Interviewer: A methionine sits among the leucine and isoleucine side chains of a helical site, with charged residues on either side. The site belongs to our target, a Tautonia protein containing a histidine kinase dimerisation/phosphoacceptor domain.

The target sequence is: MTGPNHVREMVHDLRNRLTAIASAAIAIRKSNFDPELSEEMVEIIRNTIDRATETLNGLSQEYPGEER

The starting nanobody is: EVQLVESGGGLVQPGGSLRLSCAASGRTIGIALLGWFRQAPGKGRELVASIKAGNGSTYYPDSVEGRFTISRDNAKRMVYLQMNSLRAEDTAVYYCAALGKDSSGDYDMYWGQGTQVTVSS

Here is the predicted structure of the unmutated complex.
Amino acid sequence: MTGPNHVREMVHDLRNRLTAIASAAIAIRKSNFDPELSEEMVEIIRNTIDRATETLNGLSQEYPGEER
Amino acid sequence: EVQLVESGGGLVQPGGSLRLSCAASGRTIGIALLGWFRQAPGKGRELVASIKAGNGSTYYPDSVEGRFTISRDNAKRMVYLQMNSLRAEDTAVYYCAALGKDSSGDYDMYWGQGTQVTVSS
């Protein structure tokens, strides 16, 4: 199903993933860069970026334009 | 997936205290962080407390350090925010949040519906 509701859901998904990334980064800084916590949070950040990229790739396929 | 429901918001005078509760249900395995965010009118969401699921370590921004305490009761699947020495600038909608894995093993951010806290004389 495509349309404005689908785009709204994808935008909400992306914003949620950006908040997750920010939260993980804050945890790293507030832990004073504790090595074990930092490694776990970096993994979360990488995973979340991969999922956000998949959402963006799907959007590009559904709304192809003159973007290069 | 985890579901979160907040309660305990209300009207309180400056200098007062309030305790927020968050009931967690559904899939709670794979949660890395639990926390509380707040959003004042016209502002973005701000993290005010987090607790690491594994070891229970807590983290607070300077604006609430020494005044707010996050805690949890694993047996009851509850997360709490104790707010003391409340100020007018603490007025906001408070959200319980979890950062954890979904059923596919990917990390996501889960939110409750929010509970209003108003600090007014």

How should we read the trials?

Designer: Every structure is a prediction, and each outcome comes from comparing modelled interfaces, not from measurement. Each trial alters the working design, the best so far. Numbering is sequential along each chain. Substituted residues are the binder's, and their partners are the target's.

Interviewer: What do p.Ser57His in CDR2 and p.Asp102Asn in CDR3 do?

Designer: Neither original residue touches the target steadily. The variant is predicted to bind better and becomes the working design. The replacements make no steady contact either, but binder Asp108 gains a salt bridge to Arg17. Any effect is presumably indirect.

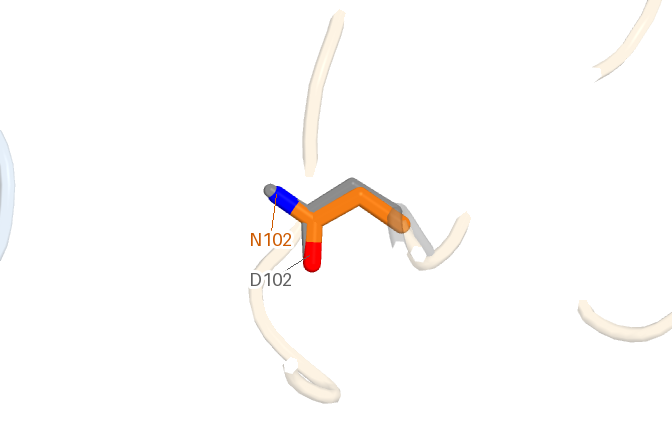
The p.Asp102Asn site, with the old side chain gray and the new orange; target residues, blue in close-ups, are too distant to appear. The close-ups each come from a single predicted structure, whose polar contacts are dashed; a bond that most other predictions lack is treated as absent in the text.

Interviewer: What about p.Tyr59Arg in CDR2 with p.Leu99Lys in CDR3?

Designer: Tyr59 rests against Ala27, Lys30 and Ser31, and Leu99 against Ile44. The predicted loss is large, with no reliable placement of the binder. Arginine may be repelled by Lys30, and lysine probably suits the nonpolar Ile44 poorly.

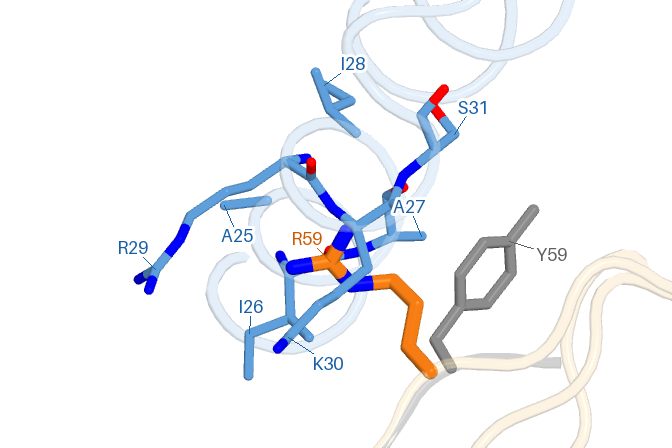
p.Tyr59Arg overlaid on the earlier pose, near target Ala27, Lys30 and Ser31.

Interviewer: And p.Leu99Gly with p.Asp108Ser, both in CDR3?

Designer: Leu99 covers Ile44, and Asp108 pairs with Arg17. This is expected to be a far weaker binder, and its position is uncertain. Glycine removes a hydrophobic side chain and serine a charge, so either could be responsible.

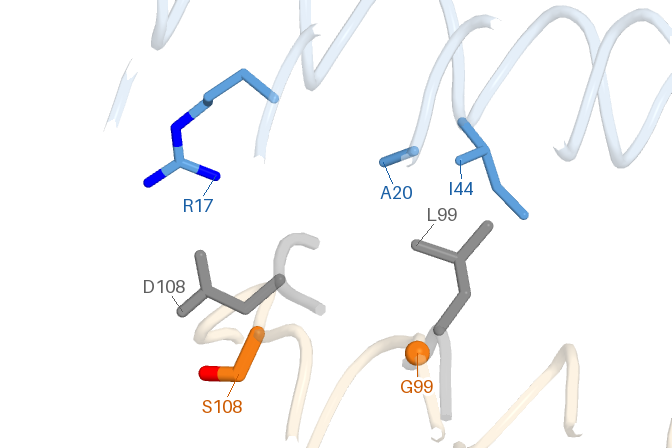
p.Leu99Gly and p.Asp108Ser overlaid on the earlier pose, near target Arg17, Ala20 and Ile44.

Interviewer: How does p.Leu33Asp in CDR1 fare with p.Asp106Lys in CDR3?

Designer: Leu33 touches Met41, while Asp106 hydrogen-bonds to Asn47 and forms a salt bridge with Arg51. The pair is predicted to weaken binding sharply, leaving no trustworthy pose. Burying a carboxylate against methionine is probably costly, and lysine may repel Arg51.

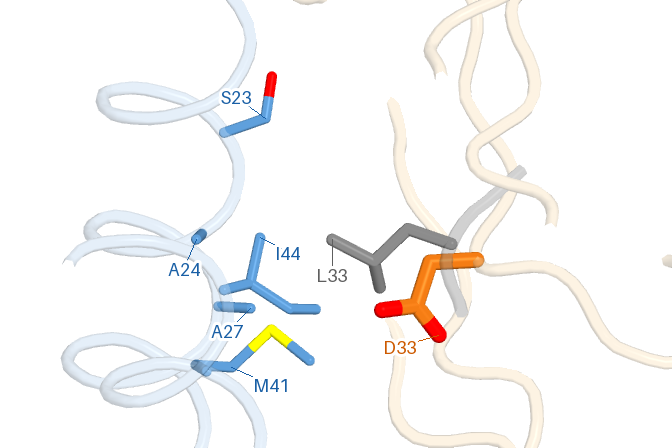
p.Leu33Asp overlaid on the earlier pose, near target Ser23, Ala24 and Met41.

Interviewer: What follows from p.Tyr59Ala and p.Asp108Gln?

Designer: Tyr59 lies along Ala27, Lys30 and Ser31, and Asp108 faces Arg17. The variant is far inferior by the score and cannot be placed confidently. Losing the ring's broad surface, the salt bridge or both could explain it.

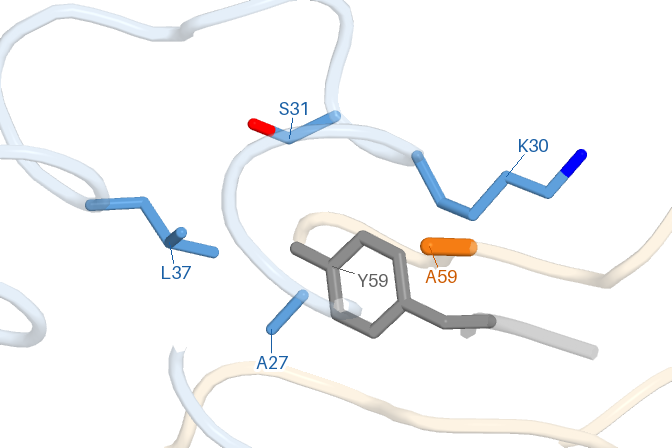
p.Tyr59Ala beside target Ala27, Lys30, Ser31 and Leu37.

Interviewer: Suppose we combine p.Tyr59Arg, p.Leu99Ile and, in CDR3, p.Tyr107Gly?

Designer: Tyr59 meets the Lys30 region, and Leu99 meets Ile44. Tyr107 contacts Ile44 and Asn47, with backbone hydrogen bonds to Arg17 and Asn47. The combination is predicted to bind much worse, without a dependable pose. Arginine at 59 is again suspect, and glycine might loosen the loop.

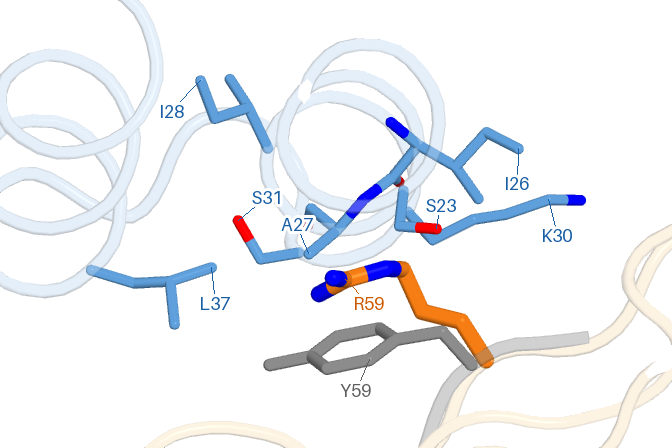
p.Tyr59Arg overlaid on the earlier pose, near target Ile26, Lys30 and Ser31.

Interviewer: What of p.Leu33Phe with p.Asp108Tyr?

Designer: These positions meet Met41 and Arg17, respectively. A large predicted loss follows, and the binding arrangement is unresolved. Phenylalanine may crowd the surface around Met41, while tyrosine cannot form the salt bridge.

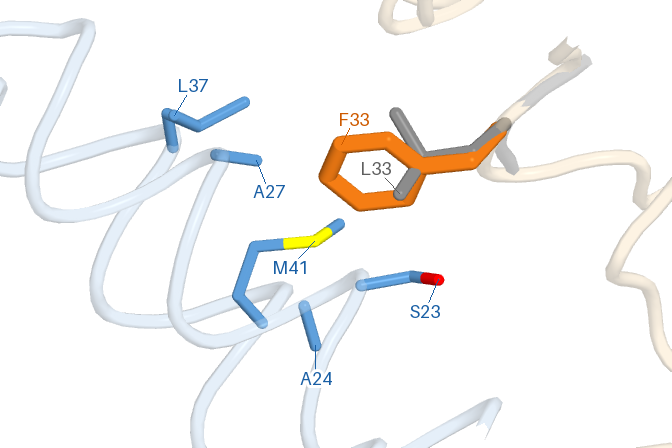
p.Leu33Phe overlaid on the earlier pose, near target Ala24, Leu37 and Met41.

Interviewer: How about p.Lys52Tyr in CDR2, with p.Asn102Thr and p.Asp106Asn?

Designer: Lys52 touches Leu37 and Met41 and pairs with Glu40. Asn102 has no steady partner, and Asp106 engages Asn47 and Arg51. The variant is predicted to bind far better and becomes the working design.

Tyr52 spreads across Glu36, Leu37, Glu40 and Met41 and hydrogen-bonds to Glu40. Asn106 hydrogen-bonds to Asn47 and Arg51, while Thr102 remains unengaged. Binder Leu33, Asn55 and His57 gain contacts with Ser23, Asp34 and Ser31, respectively. Binder Leu47, Tyr59 and Tyr60 lose theirs with Ile26, Ser31 and Lys30. A ring with a hydroxyl plausibly suits this partly oily, partly acidic patch, but no substitution is isolated.

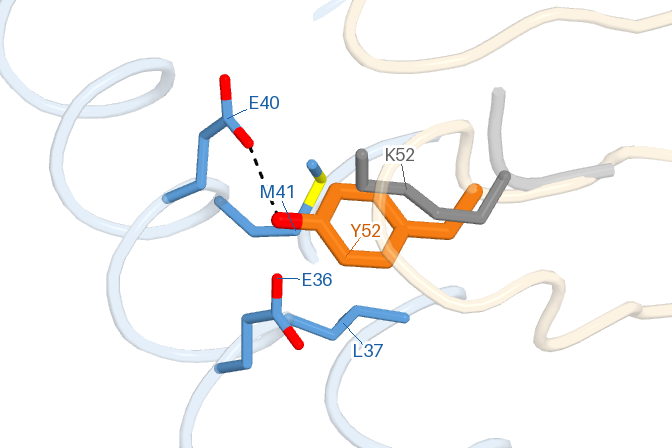
p.Lys52Tyr beside target Glu36, Leu37, Glu40 and Met41.

Interviewer: What happens with p.Leu99Ile and p.Asp108Glu?

Designer: Leu99 now touches Ala20 and Ile44, and Asp108 still pairs with Arg17. This is a predicted gain, and both substitutions enter the working design. The replacements keep those partners, and binder Met109 gains a backbone hydrogen bond to Asn16. Altered branching or a longer acid may seat the loop better.

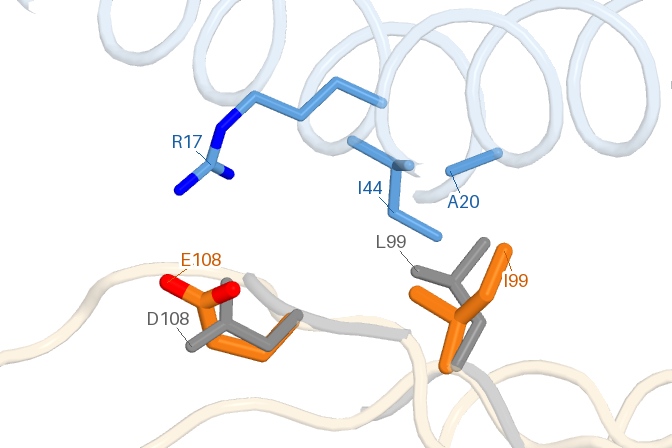
p.Leu99Ile and p.Asp108Glu beside target Arg17, Ala20 and Ile44.

Interviewer: And p.His57Lys with p.Met109Ile in CDR3?

Designer: His57 touches Ser31, Asp34 and Leu37 and hydrogen-bonds to Asp34. Met109 lies against Thr19 and Ala20, its backbone bonding to Asn16. The variant is expected to be a weaker binder. Lys57 keeps only Ser31 and Asp34, and Ile109 touches Asn16 and Ala20. Neither retains its hydrogen bond, which may explain the decline.

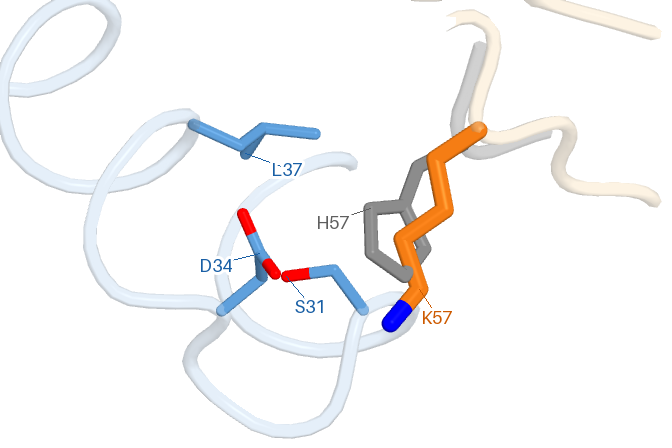
p.His57Lys beside target Ser31, Asp34 and Leu37.

Interviewer: What about p.Asn106His, p.Tyr107Lys and p.Glu108Gln together?

Designer: Asn106 bonds to Asn47 and Arg51, and Glu108 pairs with Arg17. Tyr107 lies along Glu43, Ile44 and Asn47, hydrogen-bonding to Glu40 and, through its backbone, Asn47. The trio is predicted to weaken binding greatly, and no clear pose emerges. A more positive loop may sit badly between the target's arginines.

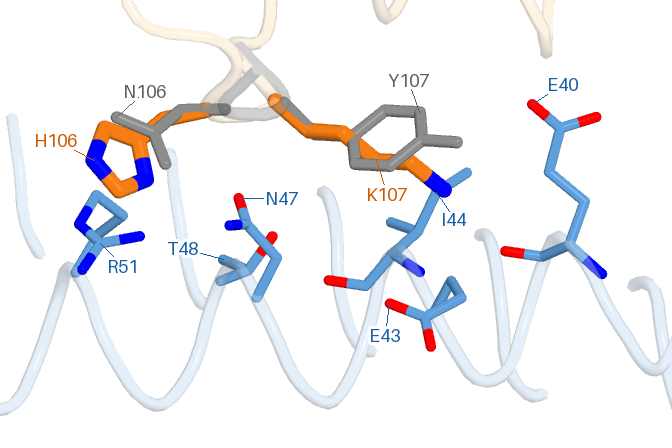
p.Asn106His and p.Tyr107Lys overlaid on the earlier pose, near target Ile44, Asn47 and Arg51.

Interviewer: How do p.Ala32Tyr in CDR1, p.Glu108Asp and p.Met109His fare?

Designer: Ala32 touches Glu40, Glu108 reaches Arg17, and Met109 meets Asn16, Thr19 and Ala20. By the score the variant is far inferior, with an uncertain placement. Aspartate serves at 108 in earlier designs, so crowding at 32 or a poorly fitting histidine seems likelier.

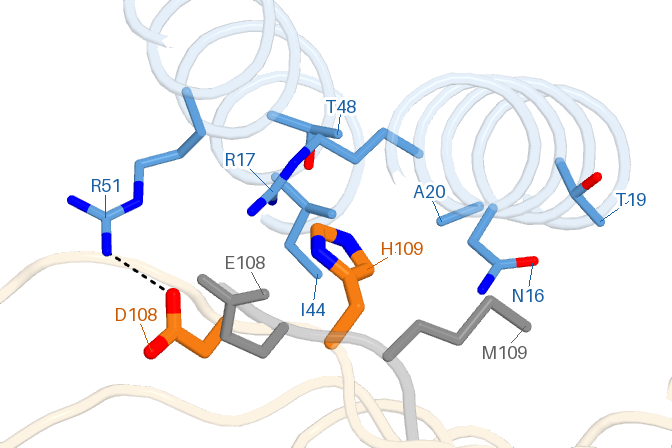
p.Glu108Asp and p.Met109His near target Asn16, Arg17, Thr19 and Ala20.

Interviewer: And p.Ala32Trp with p.Tyr107Leu?

Designer: Both original residues meet Glu40, and Tyr107 also spans Glu43, Ile44 and Asn47. The pair is predicted to bind far worse, with no convincing pose. Position 32 may lack room for a ring, though leucine also removes the hydroxyl at 107.

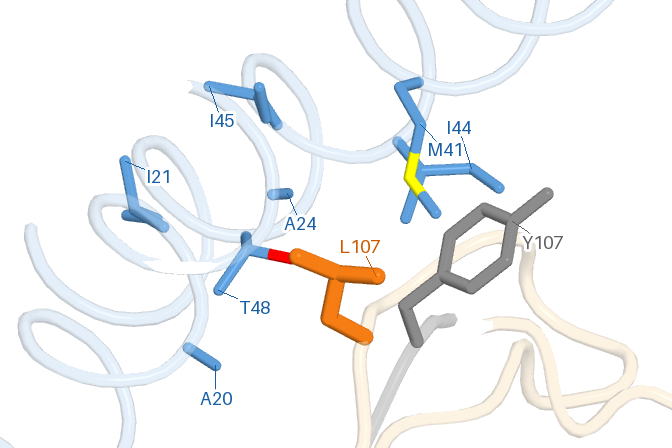
p.Tyr107Leu near target Ala20, Met41 and Ile44.

Interviewer: What do p.Tyr52Asn and p.Tyr107Ile give?

Designer: Both tyrosines hydrogen-bond to Glu40, with Tyr52 covering Leu37 and Met41 and Tyr107 covering Ile44. The predicted loss is large, and the complex cannot be modelled confidently. Removing both rings probably sacrifices too much contact surface.

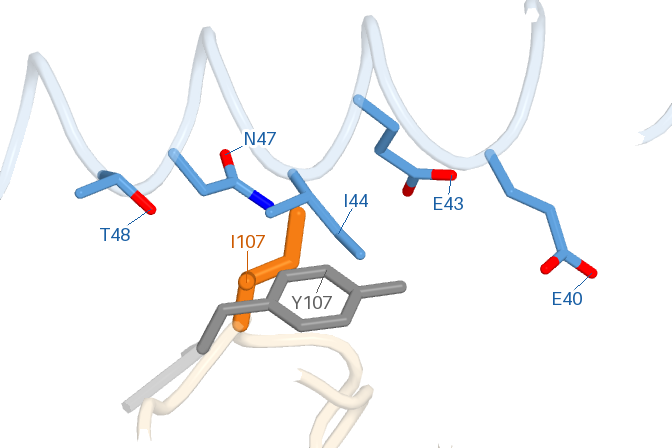
p.Tyr107Ile near target Glu40, Ile44 and Asn47.

Interviewer: What about p.Ala32Ser, p.Tyr52Leu and p.Tyr59Trp?

Designer: Ala32 touches Glu40, Tyr52 spans Glu36, Leu37, Glu40 and Met41, and Tyr59 now meets Ile26 and Lys30. The set is predicted to weaken binding. Ser32 hydrogen-bonds to Glu40 and Trp59 keeps its partners, but Leu52 retains only Met41. Binder Leu33 loses Met41, Asn55 loses Asp34, and His57 trades Ser31 for a bond to the Lys30 backbone. Reduced coverage at 52 is a plausible cause.

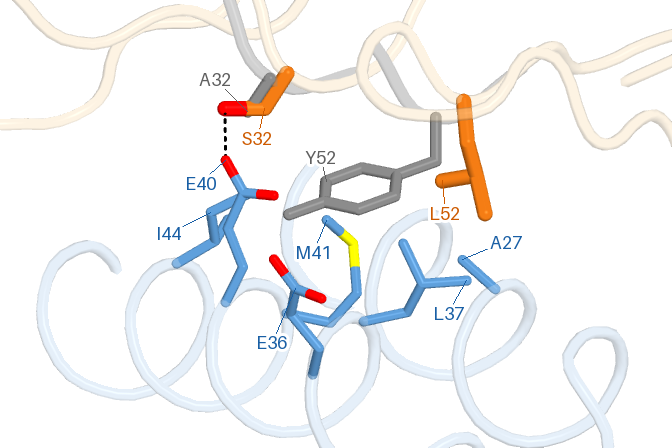
p.Ala32Ser and p.Tyr52Leu near target Leu37, Glu40 and Met41.

Interviewer: And p.Asn106Arg with p.Tyr107Ala?

Designer: Asn106 bonds to Asn47 and Arg51, and Tyr107 stretches from Glu40 to Asn47. Predicted binding is about unchanged, so the working design stays. Arg106 sits against the like-charged Arg51 but forms a salt bridge with target Glu54. Ala107 makes backbone bonds to Arg17 and Asn47.

Binder Ala32 gains contact with Ile44, Lys101 pairs with Glu43, and the Gly105 backbone bonds to Asn47, while Met109 loses its bond to Asn16. These changes may balance out, so neither the ring at 107 nor a neutral or acidic 106 looks indispensable.

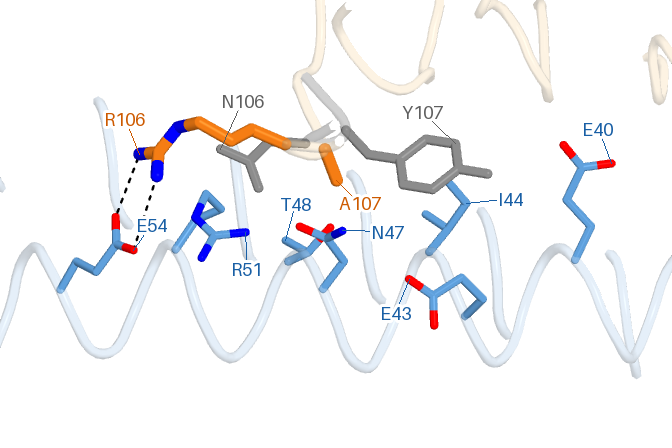
p.Asn106Arg and p.Tyr107Ala near target Asn47, Arg51 and Glu54.

Interviewer: What of p.Leu33Asp, with p.Asn55Arg in CDR2 and p.Gly105Arg in CDR3?

Designer: Leu33 contacts Ser23 and Met41, Asn55 bonds to Asp34, and Gly105 only grazes Asn47. This is expected to be a much weaker binder, with no settled pose. A buried charge at 33 is again suspect, though either arginine could contribute.

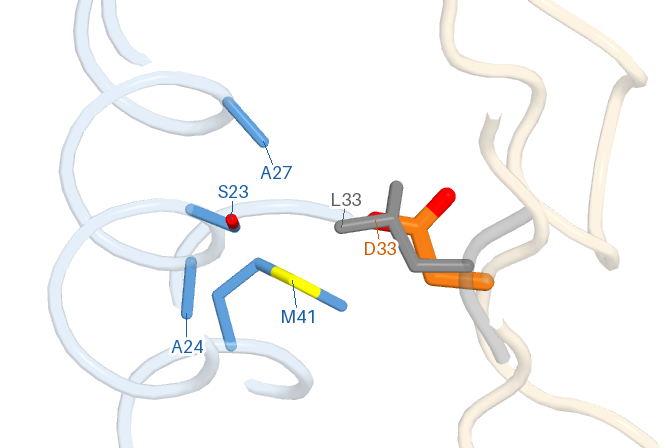
p.Leu33Asp beside target Ser23, Ala24, Ala27 and Met41.

Interviewer: Which design comes out best overall?

Designer: The one carrying p.Lys52Tyr, p.Ser57His, p.Leu99Ile, p.Asp102Thr, p.Asp106Asn and p.Asp108Glu. It is predicted to bind far better than the start, with a confidently modelled interface.

Its sequence is: EVQLVESGGGLVQPGGSLRLSCAASGRTIGIALLGWFRQAPGKGRELVASIYAGNGHTYYPDSVEGRFTISRDNAKRMVYLQMNSLRAEDTAVYYCAAIGKTSSGNYEMYWGQGTQVTVSS

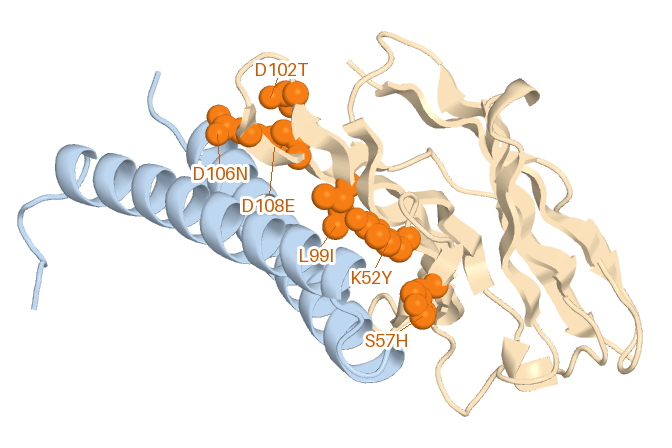
The final complex, with the target pale blue, the binder pale orange and side chains that differ from the start as orange spheres.

Interviewer: What does this target want from a binder?

Designer: The predictions favor medium-sized aliphatic side chains at binder positions 33 and 99, against target Met41, Ala20 and Ile44. They favor tyrosine at 52 beside Leu37 and Glu40, an aromatic at 59 beside Lys30, and an acid at 108 facing Arg17.

Hydrogen bonds complete the interface: binder Asn55 and His57 to Asp34, Asn106 to Asn47 and Arg51, and Met109 and Trp111 to Asn16. Tyrosine suits 107, though alanine is tolerated alongside Arg106.

They argue against charges at 33 or 99, large rings at 32 or 33, arginine or alanine at 59, and a neutral 108. Because every trial combines substitutions, each of these preferences remains an inference.